Fitting a minibinder to a Neobacillus DUF4357 domain

The surface this binder covers is a set of short strands and the loops around them, running from a tyrosine and a valine, past small serines and glycines, to a loop bearing a leucine. It belongs to a DUF4357 domain-containing protein from Neobacillus. All structures and binding effects here are computed; none is measured in a laboratory.

Target sequence: MDNIFYAVSLNGVSGSGYPKHNGFLVVKGSKFSQEITLSISNGIAELRKKLIESNILVKEENYLVLTQDYLFTSASTASSLLFGRSSNGLKEWKLSNGKTLKEVLGKN

Starting binder, 66 residues: MKIEDMTDKEFAAFMVEFELGPDGESPGEIIFAAISEATKDAKTDEERVDAINRLAEAFAKRRLAQ

Here is the predicted structure of the unmutated complex.
Amino acid sequence: MDNIFYAVSLNGVSGSGYPKHNGFLVVKGSKFSQEITLSISNGIAELRKKLIESNILVKEENYLVLTQDYLFTSASTASSLLFGRSSNGLKEWKLSNGKTLKEVLGKN
Amino acid sequence: MKIEDMTDKEFAAFMVEFELGPDGESPGEIIFAAISEATKDAKTDEERVDAINRLAEAFAKRRLAQ
Repeated sequence: MDNIFYAVSLNGVSGSGYPKHNGFLVVKGSKFSQEITLSISNGIAELRKKLIESNILVKEENYLVLTQDYLFTSASTASSLLFGRSSNGLKEWKLSNGKTLKEVLGKN
Repeated sequence: MKIEDMTDKEFAAFMVEFELGPDGESPGEIIFAAISEATKDAKTDEERVDAINRLAEAFAKRRLAQ
């Protein structure tokens, strides 16, 4: 499917998702970073805590695993939470051919 | 290209490109070639998530073995 976006990291973080309802939906089973950096905003840090406390993100050995599809308010919020660091979702989320979310949205 | 099929030299070159990718905001060209190969036969979102998770786990495992 050419409309799903991916994001991966050196540490084995892996996310799959797509834009939906002016936000960004991340698909169940995506693996989020257990670590966070100082660059992460207070709002994203608070969202991470909320999702862990509600078991939407569940700790596994090396990752937090998303237990249900979850609609984030923006692609940048999704990627920042996924990677555990500040990030630009328009650049981080890419189709399998490497085309960025920014490039796809620019066509609309 | 599958990560498990890479030689140690190929994987080392892959790691350098990933580490030196554009400003560190996204993986380089080689990682997305691996993503394309891993997901090429997937037909559902569940299959795509499974494929990318296996790829990421194999990558992390190979990296730790280096």

The binder has three helices. Helix 1 lies against the target's Leu10, helix 2 covers its Tyr6, Val8 and Lys94, and helix 3 stretches from its N-terminus across Ser14 and Gly29 to Asn11. Each mutant is built on the best design so far, the incumbent, and compared with it. Mutations always refer to the binder.

The first mutant is p.Ile52Asn, in helix 3, where isoleucine rests on the target's Tyr6, Val8 and Ser14. Predicted binding is about the same, so the starting design stays. Asparagine keeps Tyr6 and trades the other contacts for a hydrogen bond to the target's Gly15 backbone, suggesting that a large hydrophobe is dispensable here.

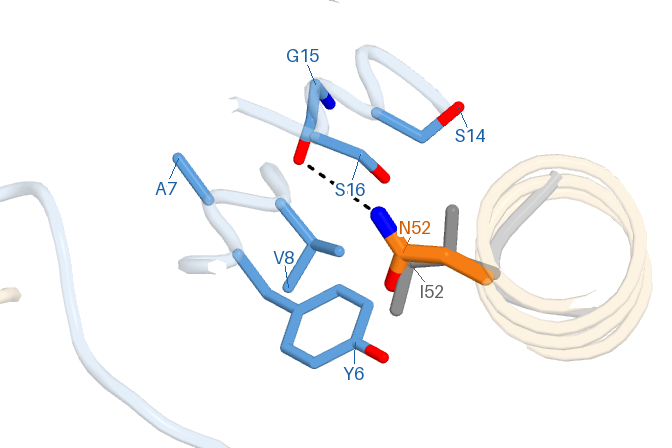
p.Ile52Asn near target Tyr6, Val8, Ser14 and Gly15, with the old side chain gray, the new one orange and target residues blue. The close-ups each come from a single predicted structure, whose polar contacts are dashed; the text goes by what most predictions agree on, which may be fewer bonds.

Next, p.Arg48Tyr/p.Val49Lys/p.Phe59Trp alters helix 3. Arg48 touches the target's Met1, Ile4 and Tyr6, Val49 its Val27 and Gly29, and Phe59 its Leu10. The combination is predicted to impair binding greatly and is dropped. No reliable pose emerges; crowding is plausible, but no single mutation can be blamed.

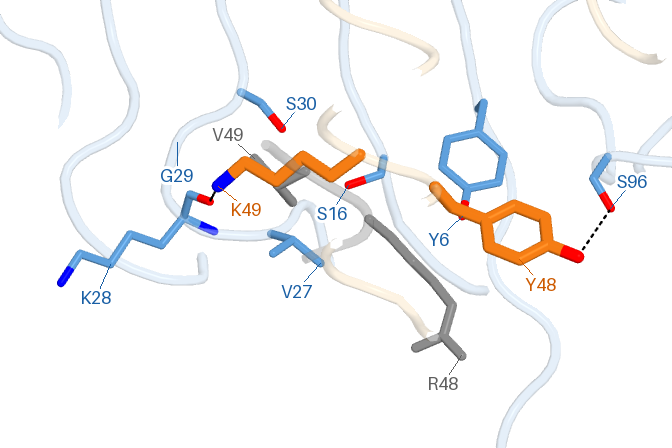
p.Arg48Tyr and p.Val49Lys beside target Tyr6, Val27 and Gly29.

In p.Ile52Ala/p.Phe59Leu, the isoleucine over target Tyr6, Val8 and Ser14 shrinks, as does the phenylalanine on target Leu10. This mutant is superior by the score and becomes the incumbent. Ala52 retains Tyr6, while Leu59 only grazes Ser9 and Leu10. Less bulk may let helix 3 settle more comfortably, though the two effects cannot be separated.

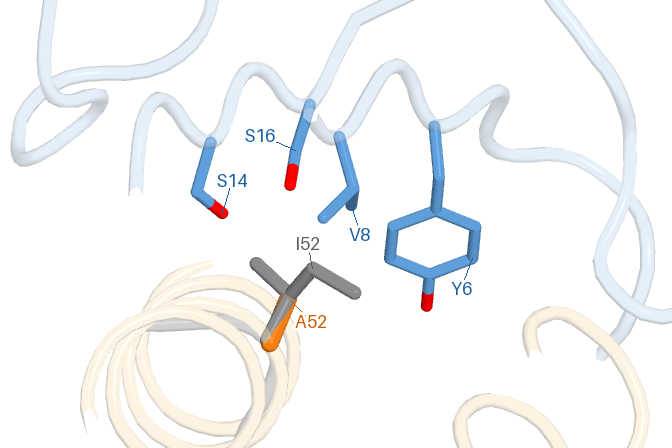
p.Ile52Ala with target Tyr6, Val8, Ser14 and Ser16.

Helix 2 receives p.Ser26Thr/p.Ile31Leu/p.Thr39Val. In the incumbent, Ser26 and Ile31 have no consistent contact, and Thr39 lies on the target's Tyr6. Predicted binding is stronger, and all three carry forward. Thr26 brushes target Glu92 and Lys94, Leu31 reaches Val8, and Val39 stays on Tyr6. The binder's Ser36 also meets target Ser96, and its Asp45 hydrogen-bonds to Tyr18. A better nonpolar cover for Tyr6 and Val8 could explain the shared gain.

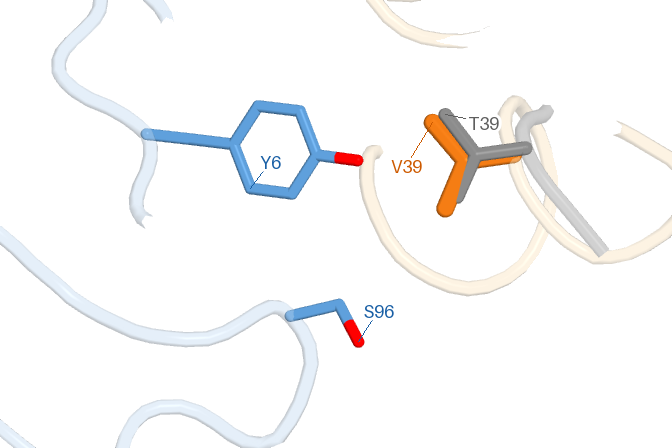
p.Thr39Val next to target Tyr6 and Ser96.

The mutation p.Gly24Ala adds a methyl group to a loop residue with no lasting target contact. Predicted binding hardly moves, and glycine stays. Alanine also remains clear of the target.

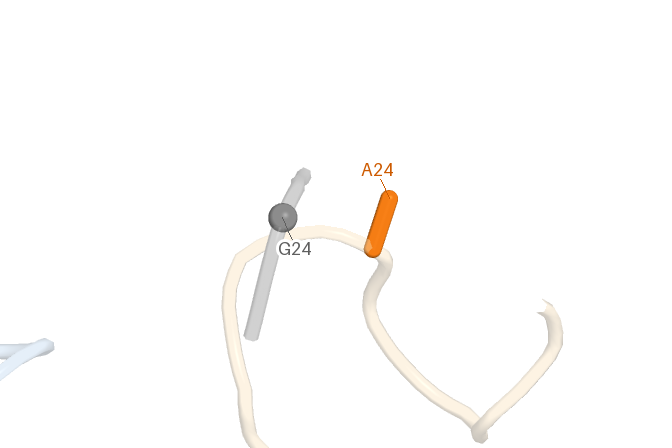
p.Gly24Ala, with the old binder overlaid on the new pose and no target residue close enough to draw.

With p.Ile35Trp, a large ring replaces the helix 2 residue that sits against target Tyr6 and Ser96. The mutant is far inferior by the score and is discarded. The complex has no dependable pose, probably because tryptophan overfills the space between helix and target.

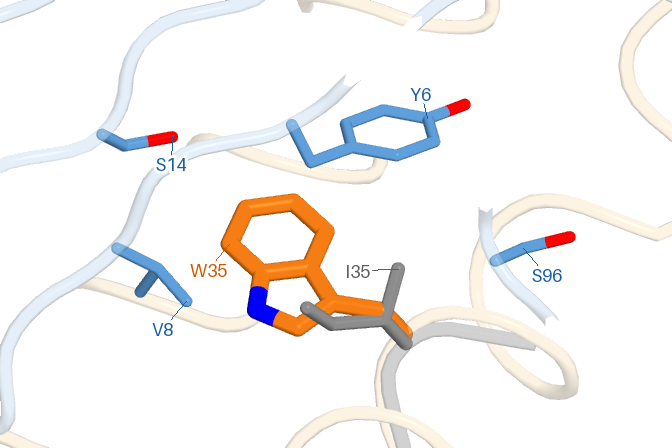
p.Ile35Trp among target Tyr6, Val8, Ser14 and Ser96.

Near the end of helix 3, p.Arg63Lys replaces an arginine that leans on target Leu10 and hydrogen-bonds to Asn11. The two designs are about level by the score, so arginine remains. Lysine reproduces both interactions, as suits another long, positive side chain.

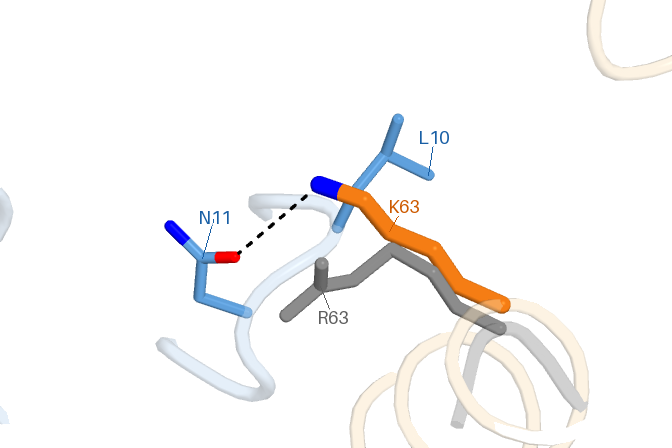
p.Arg63Lys beside target Leu10 and Asn11.

Then comes p.Gly24Gln/p.Ile35Tyr/p.Asn53Leu. Gly24 is off the interface and Ile35 touches target Tyr6 and Ser96. Asn53, in helix 3, hydrogen-bonds to the target's Ser14 and Gly29 backbone while resting on Lys31. Predicted binding is much weaker, and the mutant is set aside. Its placement is uncertain. Tyrosine may crowd position 35 and leucine cannot make asparagine's hydrogen bonds, but neither is isolated here.

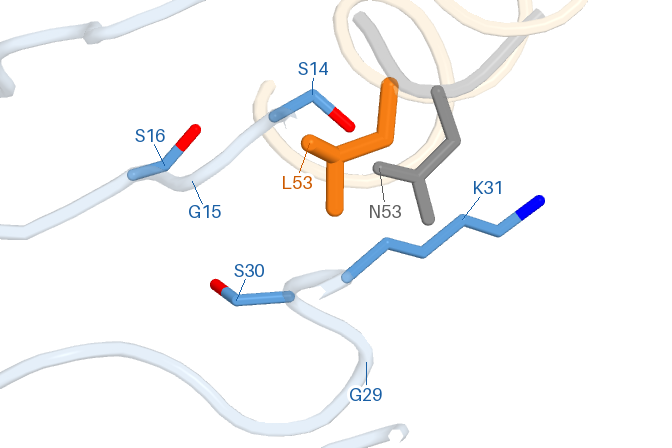
p.Asn53Leu near target Ser14, Gly29 and Lys31.

The mutation p.Val49Asp puts a charge where valine lies on target Val27 and Gly29. It is predicted to impair binding severely, so valine stays. No trustworthy pose results. Aspartate would probably have to shed water against a patch that offers little in return.

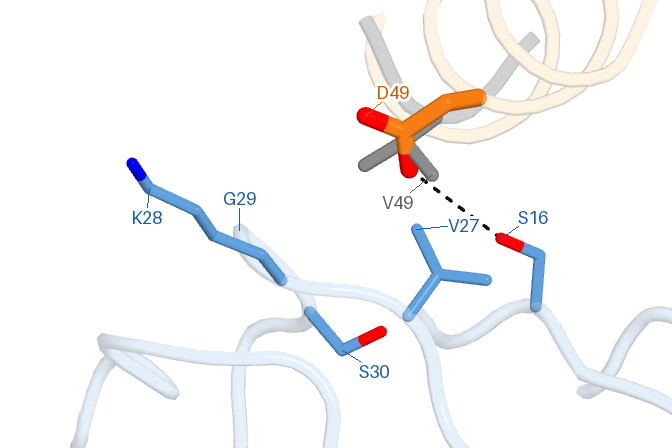
p.Val49Asp facing target Ser16, Val27 and Gly29.

In p.Leu31Tyr/p.Asn53Gln, the leucine on target Val8 becomes aromatic, and the asparagine bridging target Ser14 and Gly29 grows longer. The pair is inferior by the score and is not kept. Tyr31 still touches Val8; Gln53 keeps the Gly29 bond but loses Ser14 and Lys31. Other contacts shift, with the binder's Val39 leaving Tyr6 and its Val49 exchanging Gly29 for Ser16. Either larger side chain might be displacing the binder.

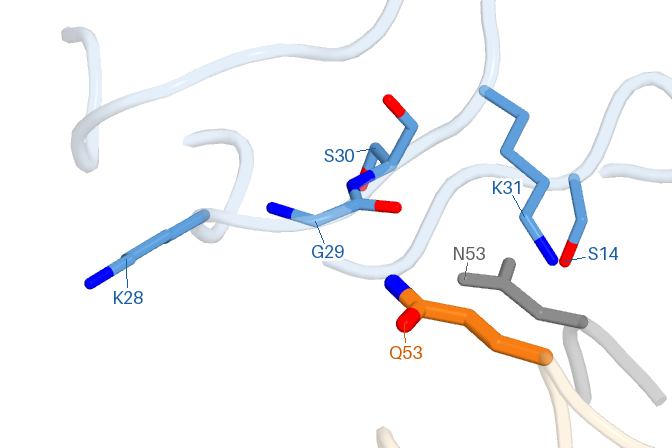
p.Asn53Gln with target Ser14, Gly29 and Lys31.

Early in helix 2, p.Thr26Lys replaces a threonine that skims target Glu92 and Lys94. Predicted binding is essentially unchanged, and threonine stays. Lysine forms no stable contact despite the nearby glutamate, so this edge seems to contribute little.

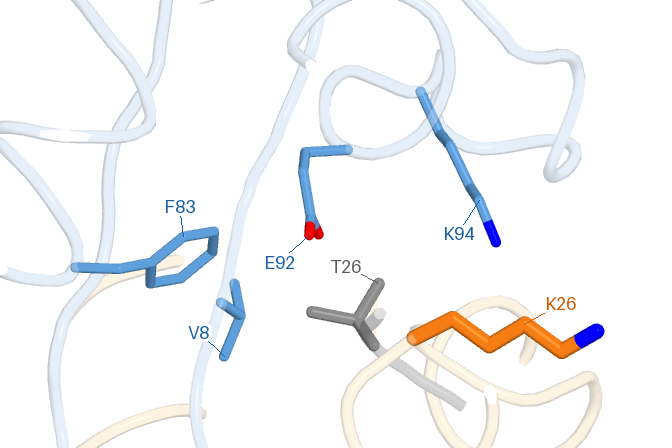
p.Thr26Lys near target Phe83, Glu92 and Lys94.

Next door, p.Glu25Arg reverses the charge of a residue with no regular target partner. The result is a near tie by the score, leaving the incumbent in place. Arginine finds no partner either.

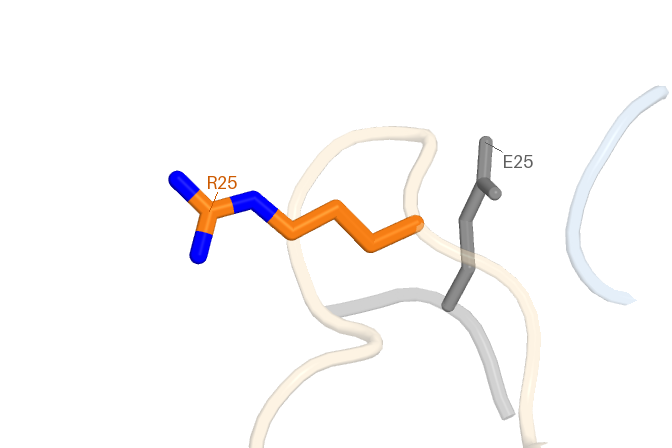
p.Glu25Arg, with the old binder superimposed on the new pose and no target residue within drawing range.

The mutation p.Asn53Asp keeps the shape of the residue touching target Ser14, Gly29 and Lys31 but turns its amide into an acid. Predicted binding is far weaker, and asparagine is retained. Aspartate holds Ser14 and Lys31 but loses the Gly29 backbone bond, and the binder's Ser36 leaves target Ser96. The likely reason is that asparagine can donate a hydrogen bond to a backbone carbonyl, whereas a carboxylate cannot.

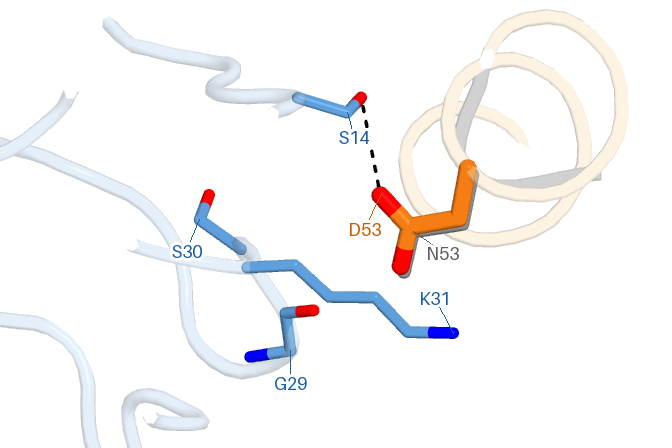
p.Asn53Asp beside target Ser14, Gly29, Ser30 and Lys31.

In p.Phe18Leu/p.Ile35Trp, a helix 1 residue on target Leu10 shrinks while the isoleucine on Tyr6 and Ser96 grows. This is predicted to impair binding heavily and is dropped. There is no credible pose, as with Trp35 alone, so little can be learned about Leu18.

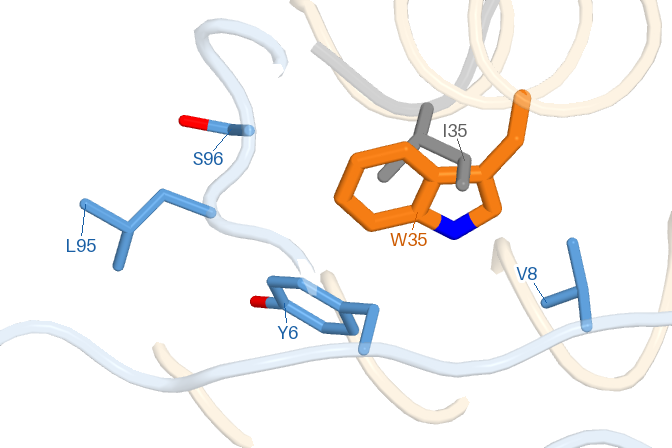
p.Ile35Trp with target Tyr6, Val8, Leu95 and Ser96.

The mutation p.Pro27Ala removes a helix 2 proline that only just reaches target Lys94. It is far superior by the score and becomes the incumbent. Ala27 has no persistent contact, but the binder's Phe14 gains target Leu10 and its Ile35 moves from Ser96 to Val8, while Arg63 loses its bond to Asn11. Restoring a backbone NH may let the helix form more regularly and seat its hydrophobic face better.

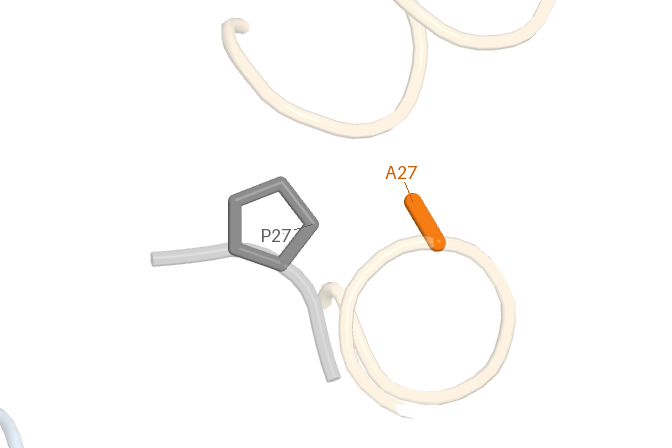
p.Pro27Ala, with the old binder laid over the new pose and no target residue near enough to show.

In helix 1, p.Leu20Lys changes a leucine that does not consistently touch the target. It is predicted to improve binding and is carried forward. Lysine makes no lasting contact either, so the contacts do not explain the gain.

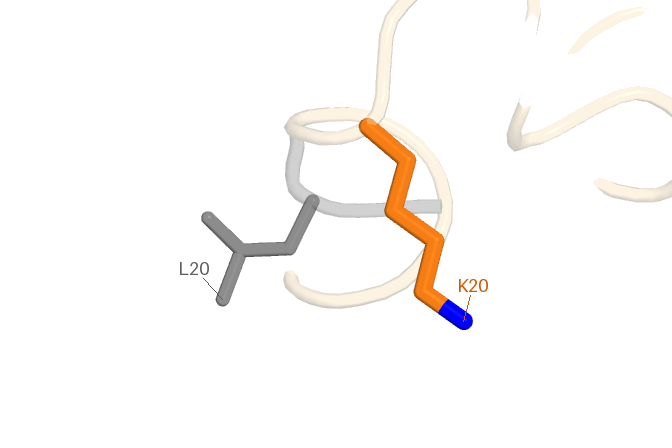
p.Leu20Lys, with no target residue close enough to appear.

The pair p.Leu59Phe/p.Arg63Lys changes helix 3 residues that both now rest on target Leu10. Predicted binding is weaker, and neither is kept. Both still touch Leu10, and Lys63 adds a hydrogen bond to Asn11. Since lysine alone made little difference earlier, phenylalanine's bulk is the likelier cause, although the background has changed.

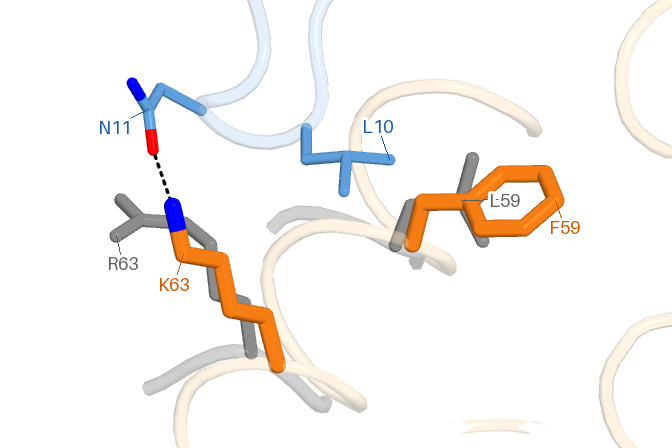
p.Leu59Phe and p.Arg63Lys around target Leu10 and Asn11.

With p.Leu31Pro, proline enters helix 2 at the residue covering target Val8. The mutant is markedly inferior by the score, so leucine stays. Pro31 loses Val8, the binder's Phe32 leaves target Tyr6 and Lys94, and its Phe14 leaves Leu10. New contacts with target Asn97, Ser96 and Ser14 do not compensate. Proline probably distorts the helix as well as removing leucine's reach.

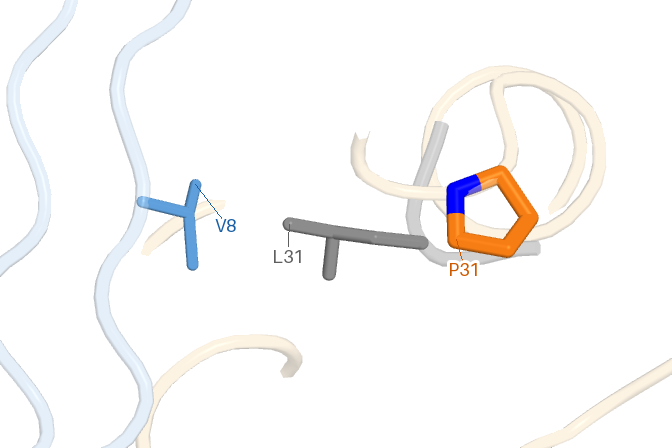
p.Leu31Pro beside target Val8.

The best design is therefore p.Leu20Lys/p.Ser26Thr/p.Pro27Ala/p.Ile31Leu/p.Thr39Val/p.Ile52Ala/p.Phe59Leu. Its predicted binding is much stronger than the starting design's, and its interface is modelled with confidence.

Final sequence: MKIEDMTDKEFAAFMVEFEKGPDGETAGEILFAAISEAVKDAKTDEERVDAANRLAEALAKRRLAQ

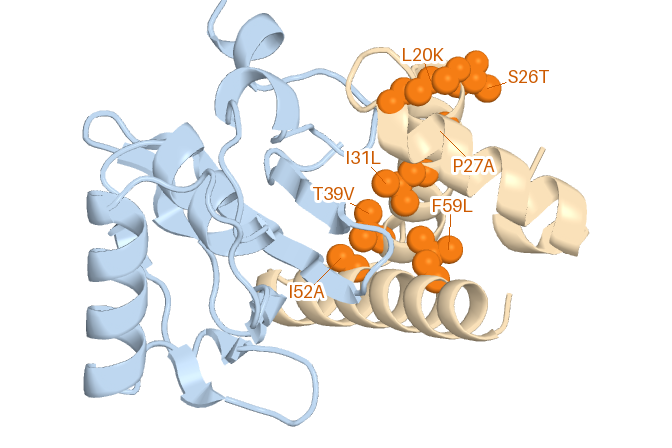
The whole final complex, with the target pale blue, the binder pale orange and side chains that differ from the start as orange spheres.

The predictions favor a close, largely nonpolar fit around the target's Tyr6, Val8 and Leu10. Binder Leu31, Phe32, Ile35, Val39 and a small Ala52 cover Tyr6 and Val8, with Phe32 extending to the Lys94 loop. Phe14, Met15, Phe18, Leu59 and Arg63 surround Leu10. At the target's Gly29, the predictions favor a compact hydrophobe at binder position 49 and asparagine at 53, whose amide also bonds to Ser14. Binder Arg48 adds a salt bridge to target Asp2.

Away from the core, they favor lysine at binder position 20 and tolerate the single changes tried at 24, 25 and 26. They argue against large aromatics at 35, aspartate at 49 or 53, proline at 27 or 31 and, more tentatively, a ring at 59.